The binder covered a surface of the CheX-like domain protein from Thermodesulfobacteriota where hydrophobic side chains from strands and helices lay together, bordered by a lysine-rich strand and the loop that followed it. The design was a 64-residue minibinder of two helices joined by a long, acidic loop. All complexes described here were modelled, and the outcomes were predicted from them rather than measured.

Target sequence: MQASSISDYIKKAVEEVIGTYLAKTPVLKDTKVKRENTELKDISVIIGLASEKLEGVFIVSYDKRIIFDFMKNVLGENVEEINKDVIDAGGELTNQICGVFRREFEKTGITLQASTPSIVTGKDHKIEIPSKIPRMVFLYQIDGNKDLMIEFGLVKK

Starting binder: MTKSERRADELQDQLFELQDELQEKYASDDEDDDDFGGGGERWSEEDLEEFANLMFAFVKEIAR

This is the structural model for those sequences.
Amino acid sequence: MQASSISDYIKKAVEEVIGTYLAKTPVLKDTKVKRENTELKDISVIIGLASEKLEGVFIVSYDKRIIFDFMKNVLGENVEEINKDVIDAGGELTNQICGVFRREFEKTGITLQASTPSIVTGKDHKIEIPSKIPRMVFLYQIDGNKDLMIEFGLVKK
Amino acid sequence: MTKSERRADELQDQLFELQDELQEKYASDDEDDDDFGGGGERWSEEDLEEFANLMFAFVKEIAR
Repeated sequence: MQASSISDYIKKAVEEVIGTYLAKTPVLKDTKVKRENTELKDISVIIGLASEKLEGVFIVSYDKRIIFDFMKNVLGENVEEINKDVIDAGGELTNQICGVFRREFEKTGITLQASTPSIVTGKDHKIEIPSKIPRMVFLYQIDGNKDLMIEFGLVKK
Repeated sequence: MTKSERRADELQDQLFELQDELQEKYASDDEDDDDFGGGGERWSEEDLEEFANLMFAFVKEIAR
């Protein structure tokens, strides 16, 4: 089959970035179409997507230890709590994942532009996207116990 | 509205309809069993591929 699927673009983005910055192989544990009650992790990063005719959303929600590992491996910093540097690092890691995804997505003939990231933290935080956007949600795990959840969807403008 | 725009609208409508169908198919009578990593049924690879392929078809129509 010649068709490249959205799932393959997500897989490539997560594997490439996590491999590059953490030297780890993320494992896909589950996939679903978005439900209202999907529980977010410790740090969630929202990137808006757009082209001439499309708008969408790219969300990554992380176990905080993933961001701690990123900071240790890339910056040589040891952190044990969510602070401004952790929030900034979460945004940067998500920019990297989204960047690879957007590069893969160009195979469709569409160049997606990305917003600056918006970052949400806090116990039991929730994200509500005002527009209805059909979305896929992918649950990856790193080291068998650190969750990385990705949501992606697009609609016609 | 062009033929391409109408076709894209139709694919988008189908995508929303498929989303609703799949969410209903995998609905649980226990809210804790309904979500990621819980006791709920994992979605079949075929259903997920159908959704992804429909999304891809929608994107390809937009790209025409």

The binder's first helix ran past target Lys156, Pro134 and Val33, and its loop met the target strand from Lys29 to Val33. Its second helix stretched from target Thr31 and Met136, past Ile6, to Leu54 and Ile110.

## Round 1: position 56

Binder Phe56, which rested on target Ile6, was changed to Asp. Predicted binding was essentially unchanged, and the starting design stayed. The aspartate hydrogen-bonded to target Ser4 and the backbone of Ser5 and Ile6. Carboxylates suit the exposed amides at the start of a helix, which may have offset the lost hydrophobic contact.

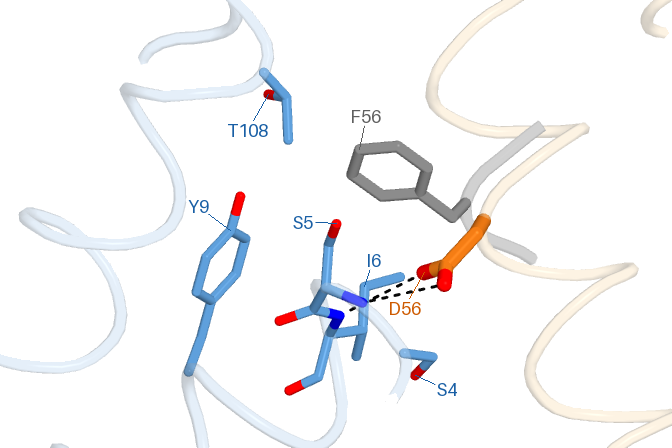
Phe56 (gray) to Asp (orange), with target Ser4, Ser5 and Ile6 in blue. In every panel, a dashed line is a polar contact in that particular model; some don't hold up in repeat predictions, and the text doesn't count them.

## Round 2: position 62

Ile62 to Tyr altered a second-helix residue nestled among target Lys53, Leu54, Ile110 and Lys156. The variant ranked far worse than the start and was dropped. It could not be placed reliably on the target, so its contacts were unknown, but the ring was plausibly too bulky for this site.

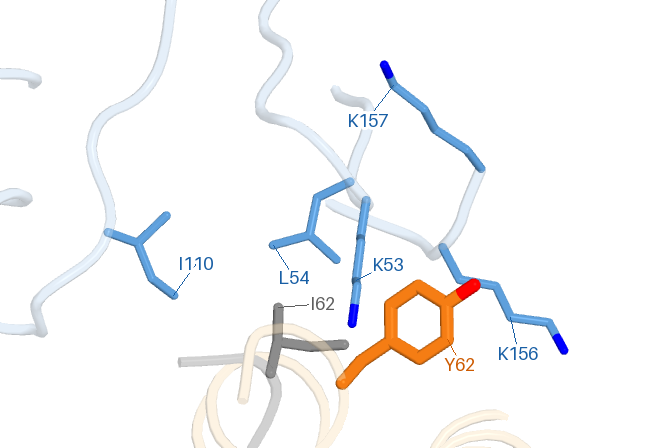
Ile62 to Tyr, with target Lys53, Leu54, Ile110 and Lys156.

## Round 3: position 43

In the binder's loop, Trp43 lay against target Lys32 and Val33 and was changed to Tyr. Predicted binding improved, making this the best design so far. Tyrosine kept both contacts and added a hydrogen bond to the backbone of Val33. The strand probably suited its combination of ring shape and hydrogen bonding.

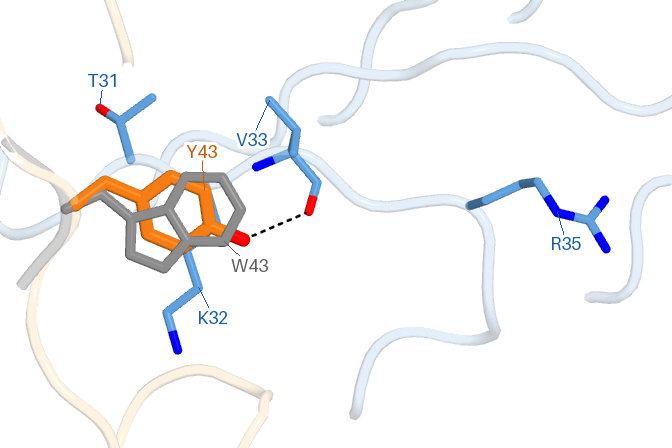
Trp43 to Tyr, with target Thr31, Lys32, Val33 and Arg35.

## Round 4: position 51

Phe51 to Val shortened a second-helix side chain that covered target Val33 and Met136. The edit was expected to reduce affinity, so Phe51 stayed. Valine still reached both residues, but binder Ala52 lost touch with Met136. Thinner hydrophobic coverage likely outweighed a new salt bridge between binder Asp20 and target Arg35.

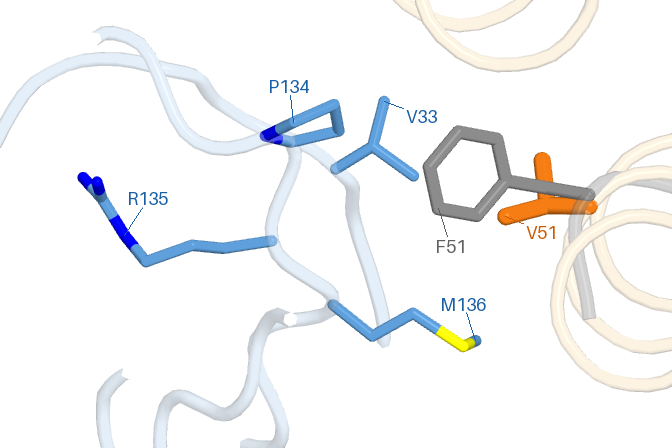
Phe51 to Val, with target Val33, Pro134 and Met136.

## Round 5: positions 35, 48, 58, 63

The edits were Asp35 to Ser in the loop, and Leu48 to Gln, Phe58 to Asp and Ala63 to Lys in the second helix. Asp35 had been near target Glu39, Leu48 on Thr31, Phe58 on Leu54, Val155 and Lys156, and Ala63 on Ile110.

The calculation strongly disfavored the set, which was discarded. No dependable bound arrangement emerged. Putting polar groups against hydrophobic surface was the likely cost, though no single edit could be blamed.

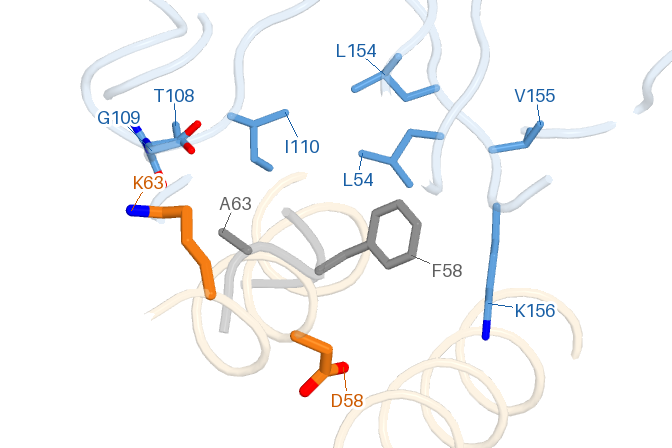
Phe58 to Asp and Ala63 to Lys, with target Leu54, Ile110, Val155 and Lys156.

## Round 6: positions 35, 42, 43, 60

This round combined Asp35 to Pro, Arg42 to Lys, Tyr43 to His and Lys60 to Glu. In the loop, Asp35 had neighbored target Glu39, while Arg42 and Tyr43 bonded to the backbones of Lys29 and Val33, respectively. Lys60, in the second helix, had grazed target Thr108.

The variant ranked worse and was set aside. Histidine preserved tyrosine's contacts, Lys42 leaned on target Asp30 without the backbone bond, and Pro35 and Glu60 found no lasting partner. These contacts did not single out a cause.

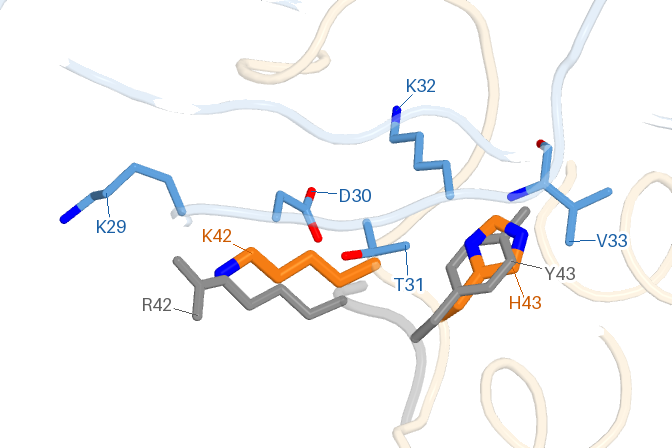
Tyr43 to His and Arg42 to Lys, with target Lys29 through Val33.

## Round 7: position 56

Phe56 to Asp was tried again, now in the Tyr43 design, where the ring touched target Gln2, Ser5 and Ile6. It ranked about level and was not adopted. Hydrogen bonds to target Ser4 and the Ser5 backbone apparently made up for the ring's packing.

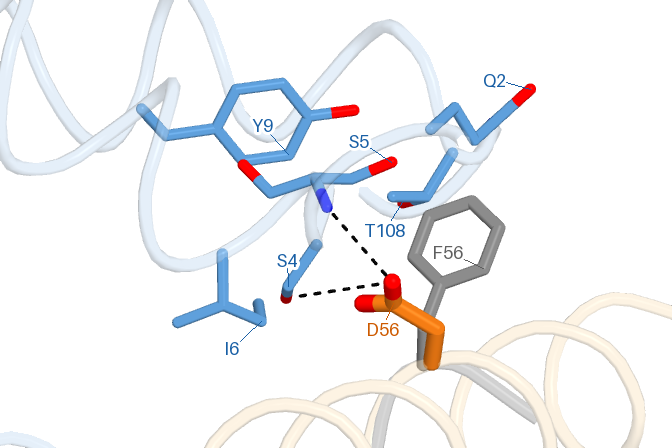
Phe56 to Asp, with target Gln2, Ser4, Ser5 and Ile6.

## Round 8: position 42

Binder Arg42, hydrogen-bonded to the backbone of target Lys29, became Gln. Predicted binding held steady, and arginine was retained. Glutamine made the same bond and also touched target Asp30, suggesting that a positive charge was dispensable here.

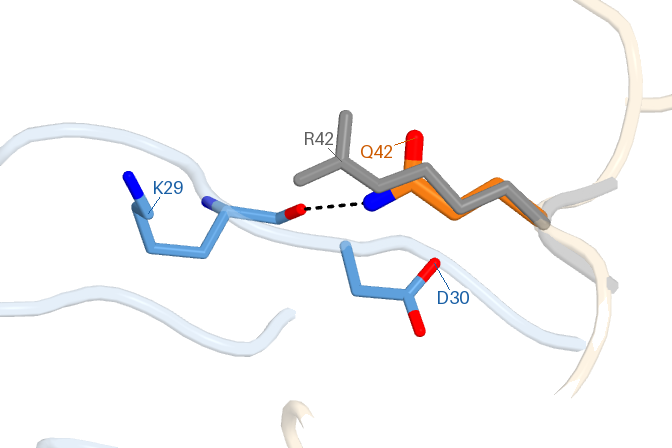
Arg42 to Gln, with target Lys29 and Asp30.

## Round 9: position 42

Arg42 to Lys replaced the same partner of the target Lys29 backbone. The calculation had no clear preference, so the best design so far stood. Lysine kept the bond and lay against target Asp30, apparently an adequate substitute.

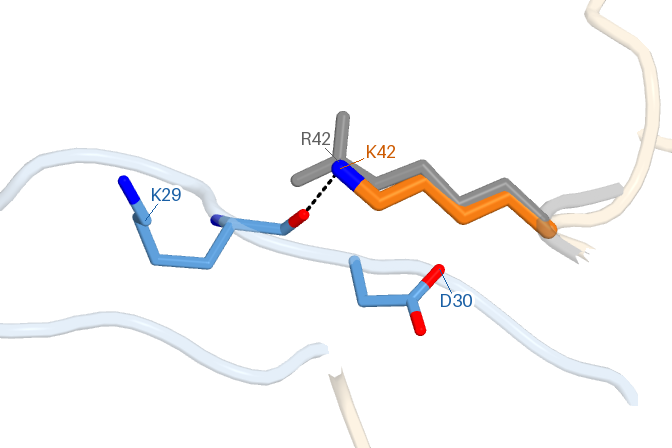
Arg42 to Lys, with target Lys29 and Asp30.

## Round 10: positions 19, 23, 35, 52

Gln19 to Arg and Gln23 to Met in the first helix came with Asp35 to Gln and Ala52 to Leu. Gln19 had touched target Val33, Lys34 and Pro134 and bonded to the Arg135 backbone. Gln23 had rested on target Lys34, Asp35 near Glu39, and Ala52 on Met136.

Predicted binding was stronger, and all four edits were carried forward. Arg19 stayed on target Val33 and Pro134 and bonded to the Lys132 backbone. Met23 lay along target Arg35, with a backbone hydrogen bond to it, while Leu52 offered Met136 a larger hydrophobic group. Gln35 settled against target Thr38 and Glu39, bonding to the backbones of Asn37 and Glu39. Relief of charge repulsion and fuller packing may both have helped, but their shares could not be separated.

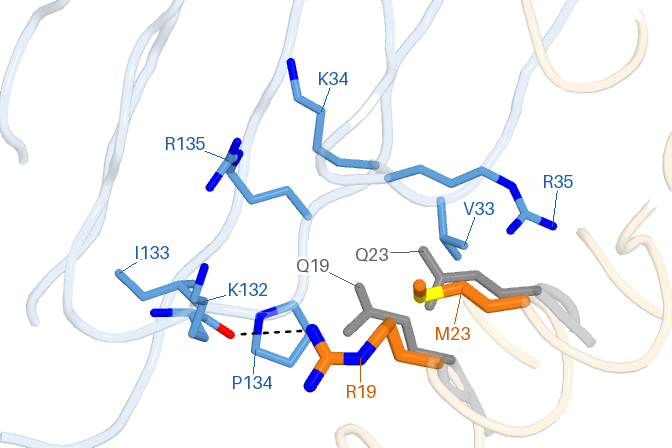
Gln19 to Arg and Gln23 to Met, with target Val33, Lys34, Arg35, Lys132 and Pro134.

## Round 11: position 43

Tyr43 to Glu replaced the ring lying on target Lys32 and Val33. Predicted binding was weaker than for the best design so far, and tyrosine stayed. Glutamate kept those contacts, including the Val33 backbone bond, and added a salt bridge to target Arg35. However, binder Leu22 left Val33 and Met23 lost its bond to Arg35. The hydrogen bond alone therefore seemed insufficient without tyrosine's ring.

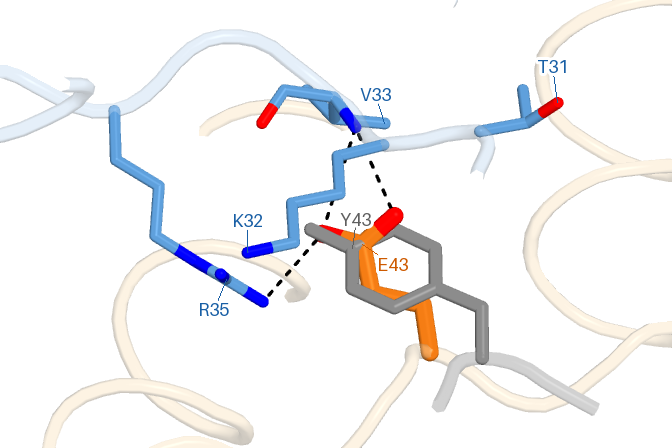
Tyr43 to Glu, with target Lys32, Val33 and Arg35.

## Round 12: position 42

Arg42 to Lys was repeated, with the arginine now in a salt bridge to target Asp30. Predicted binding was about the same, and the edit was not kept. Lysine touched Asp30 and bonded to the target Lys29 backbone, seemingly an even trade.

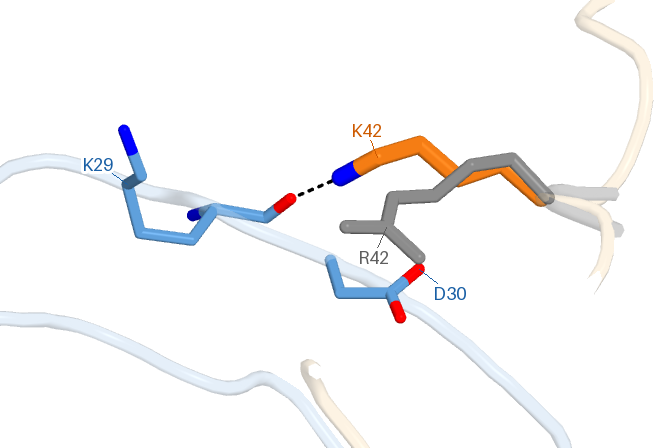
Arg42 to Lys, beside target Lys29 and Asp30.

## Round 13: positions 19, 34, 41, 51

The edits were Arg19 to Pro, Asp34 to Val, Glu41 to Arg and Phe51 to Trp. Arg19 had bonded to the target Lys132 backbone, and Phe51 had covered Val33 and Met136. In the loop, Asp34 had touched target Arg35 and Glu41 had brushed Lys32.

Predicted binding was sharply reduced, and the set was dropped. Pro19 lost the Lys132 bond and Val34 had no stable partner, although Arg41 made a backbone bond to target Lys32 and Trp51 extended to Pro134. Proline may have distorted the first helix, but it was not tested alone.

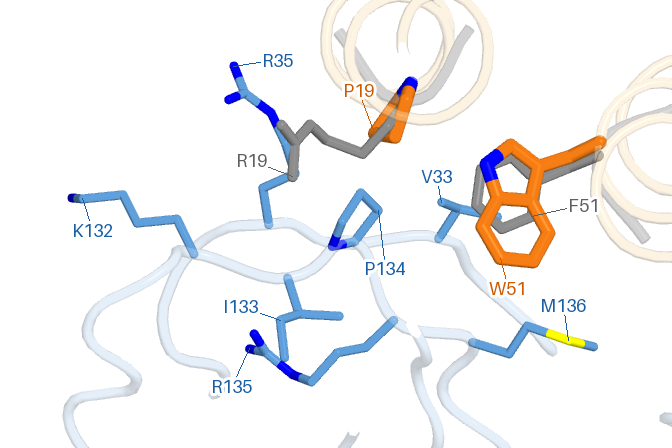
Phe51 to Trp and Arg19 to Pro, with target Val33, Lys132, Pro134 and Met136.

## Round 14: positions 26, 41, 52, 58

Tyr26 to Phe, in the first helix, and Glu41 to Asp changed residues that skimmed target Arg35 and Lys32, respectively. Alongside them, Leu52 to Ala trimmed a partner of target Met136, and Phe58 to Val one of Leu54, Val155 and Lys156.

This variant ranked far worse and was discarded. Phe26 remained marginal, Asp41 was disengaged and Ala52 still reached Met136, but Val58 only grazed Lys156. Uncovering the patch beneath Phe58 was a plausible cause, though the other edits may have contributed.

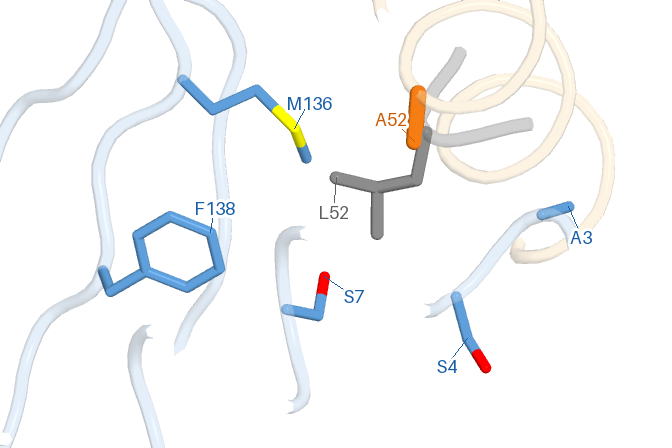
Leu52 to Ala, with target Ala3, Met136 and Phe138.

## Round 15: positions 5, 12, 43, 52

Glu5 to Ile and Gln12 to Lys in the first helix joined Tyr43 to Val and Leu52 to Met. Glu5 had brushed target Lys156, while Gln12 bonded to its backbone and touched Val155. Tyr43 had covered target Lys32 and Val33, and Leu52 had met Met136.

The combination was expected to reduce affinity greatly and was rejected. Ile5 and Lys12 made no persistent contact, Val43 shifted from target Val33 toward Thr31 and Met136, and binder Gln35 lost its hydrogen bonds. Those losses probably outweighed the wider reach of Met52 onto target Ala3, Ile6 and Phe138.

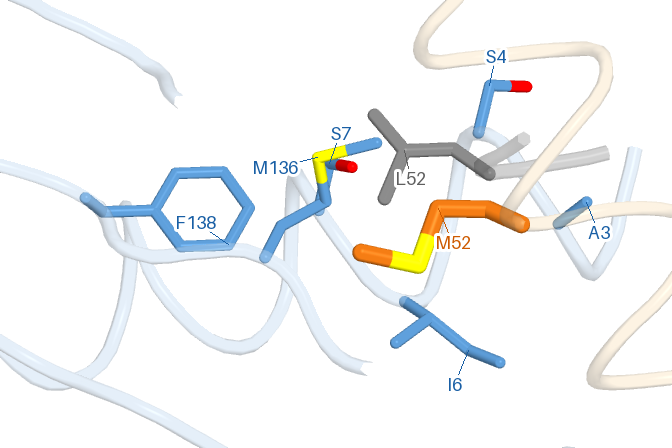
Leu52 to Met, with target Ala3, Ile6, Met136 and Phe138.

## Round 16: positions 42, 48, 56, 60

This round brought Arg42 to Met, Leu48 to Phe, Phe56 to Trp and Lys60 to Glu. Arg42 had paired with target Asp30, Leu48 had touched Thr31, Phe56 had covered Ser5 and Ile6, and Lys60 had just reached Thr108.

The calculation disfavored the set, and none of it was kept. Phe48 spread onto target Lys32, Met136 and Phe138, and Trp56 onto Tyr9 and Thr108. Yet the Asp30 salt bridge vanished, Glu60 had no steady partner, and binder Gln35 lost its hydrogen bonds. Extra bulk apparently did not repay the lost polar contacts.

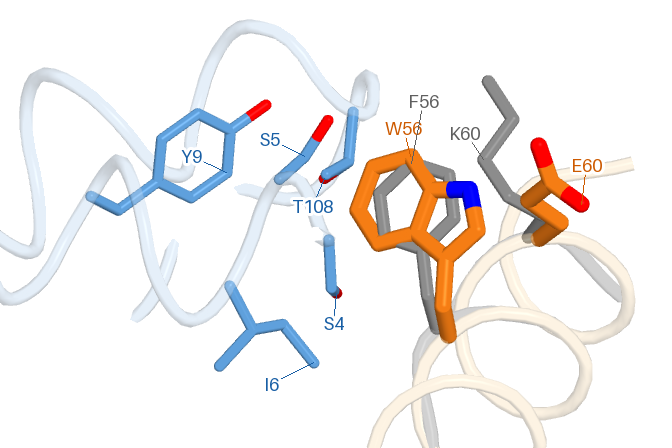
Phe56 to Trp and Lys60 to Glu, with target Ser5, Ile6, Tyr9 and Thr108.

## Round 17: position 56

Phe56 to Tyr added a hydroxyl to the ring on target Ser5 and Ile6. Predicted binding was effectively unchanged, so phenylalanine remained. Tyrosine touched the same residues, and its hydroxyl appeared to find no partner.

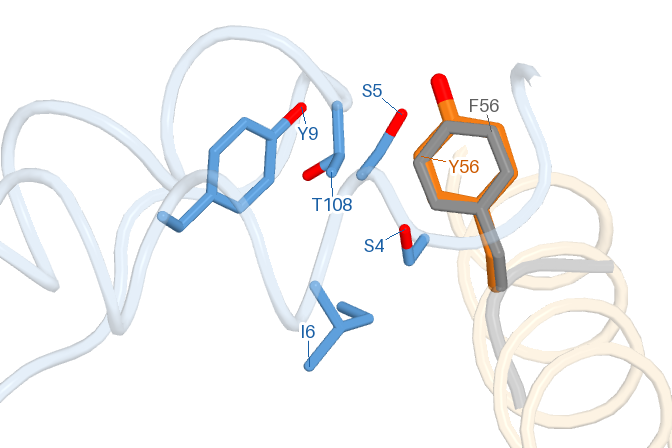
Phe56 to Tyr, with target Ser5, Ile6, Tyr9 and Thr108.

## What the predictions favored

The best design overall came from round 10 and ranked far better than the start, with a confidently modelled interface. It carried Gln19 to Arg, Gln23 to Met, Asp35 to Gln, Trp43 to Tyr and Ala52 to Leu.

Final binder: MTKSERRADELQDQLFELRDELMEKYASDDEDDDQFGGGGERYSEEDLEEFLNLMFAFVKEIAR

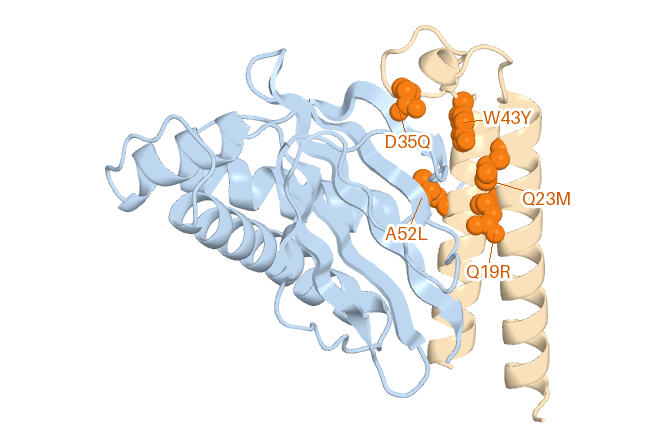
The final complex, with the target pale blue, the binder pale orange and side chains that differ from the start as orange spheres.

The predictions favored a closely fitted hydrophobic face on the binder's second helix: Phe51 and Leu52 over target Met136, Met55 against Ile6 and Phe152, Val59 on Phe105, and Phe58 and Ile62 around Leu54. Single edits supported a ring over valine at binder position 51, isoleucine over tyrosine at 62, and tyrosine over tryptophan or glutamate at loop position 43.

Around that face, the favored design hydrogen-bonded to the target backbone through Gln12, Arg19 and a neutral Gln35, and laid Met23 along target Arg35, though this evidence came only from grouped edits. Binder positions 42 and 56 were tolerant, accepting Lys or Gln and Asp or Tyr, respectively.

The calculation disfavored sets that made the hydrophobic face polar, shrank Phe58, put proline in the first helix, or gained packing while losing hydrogen bonds to the target backbone.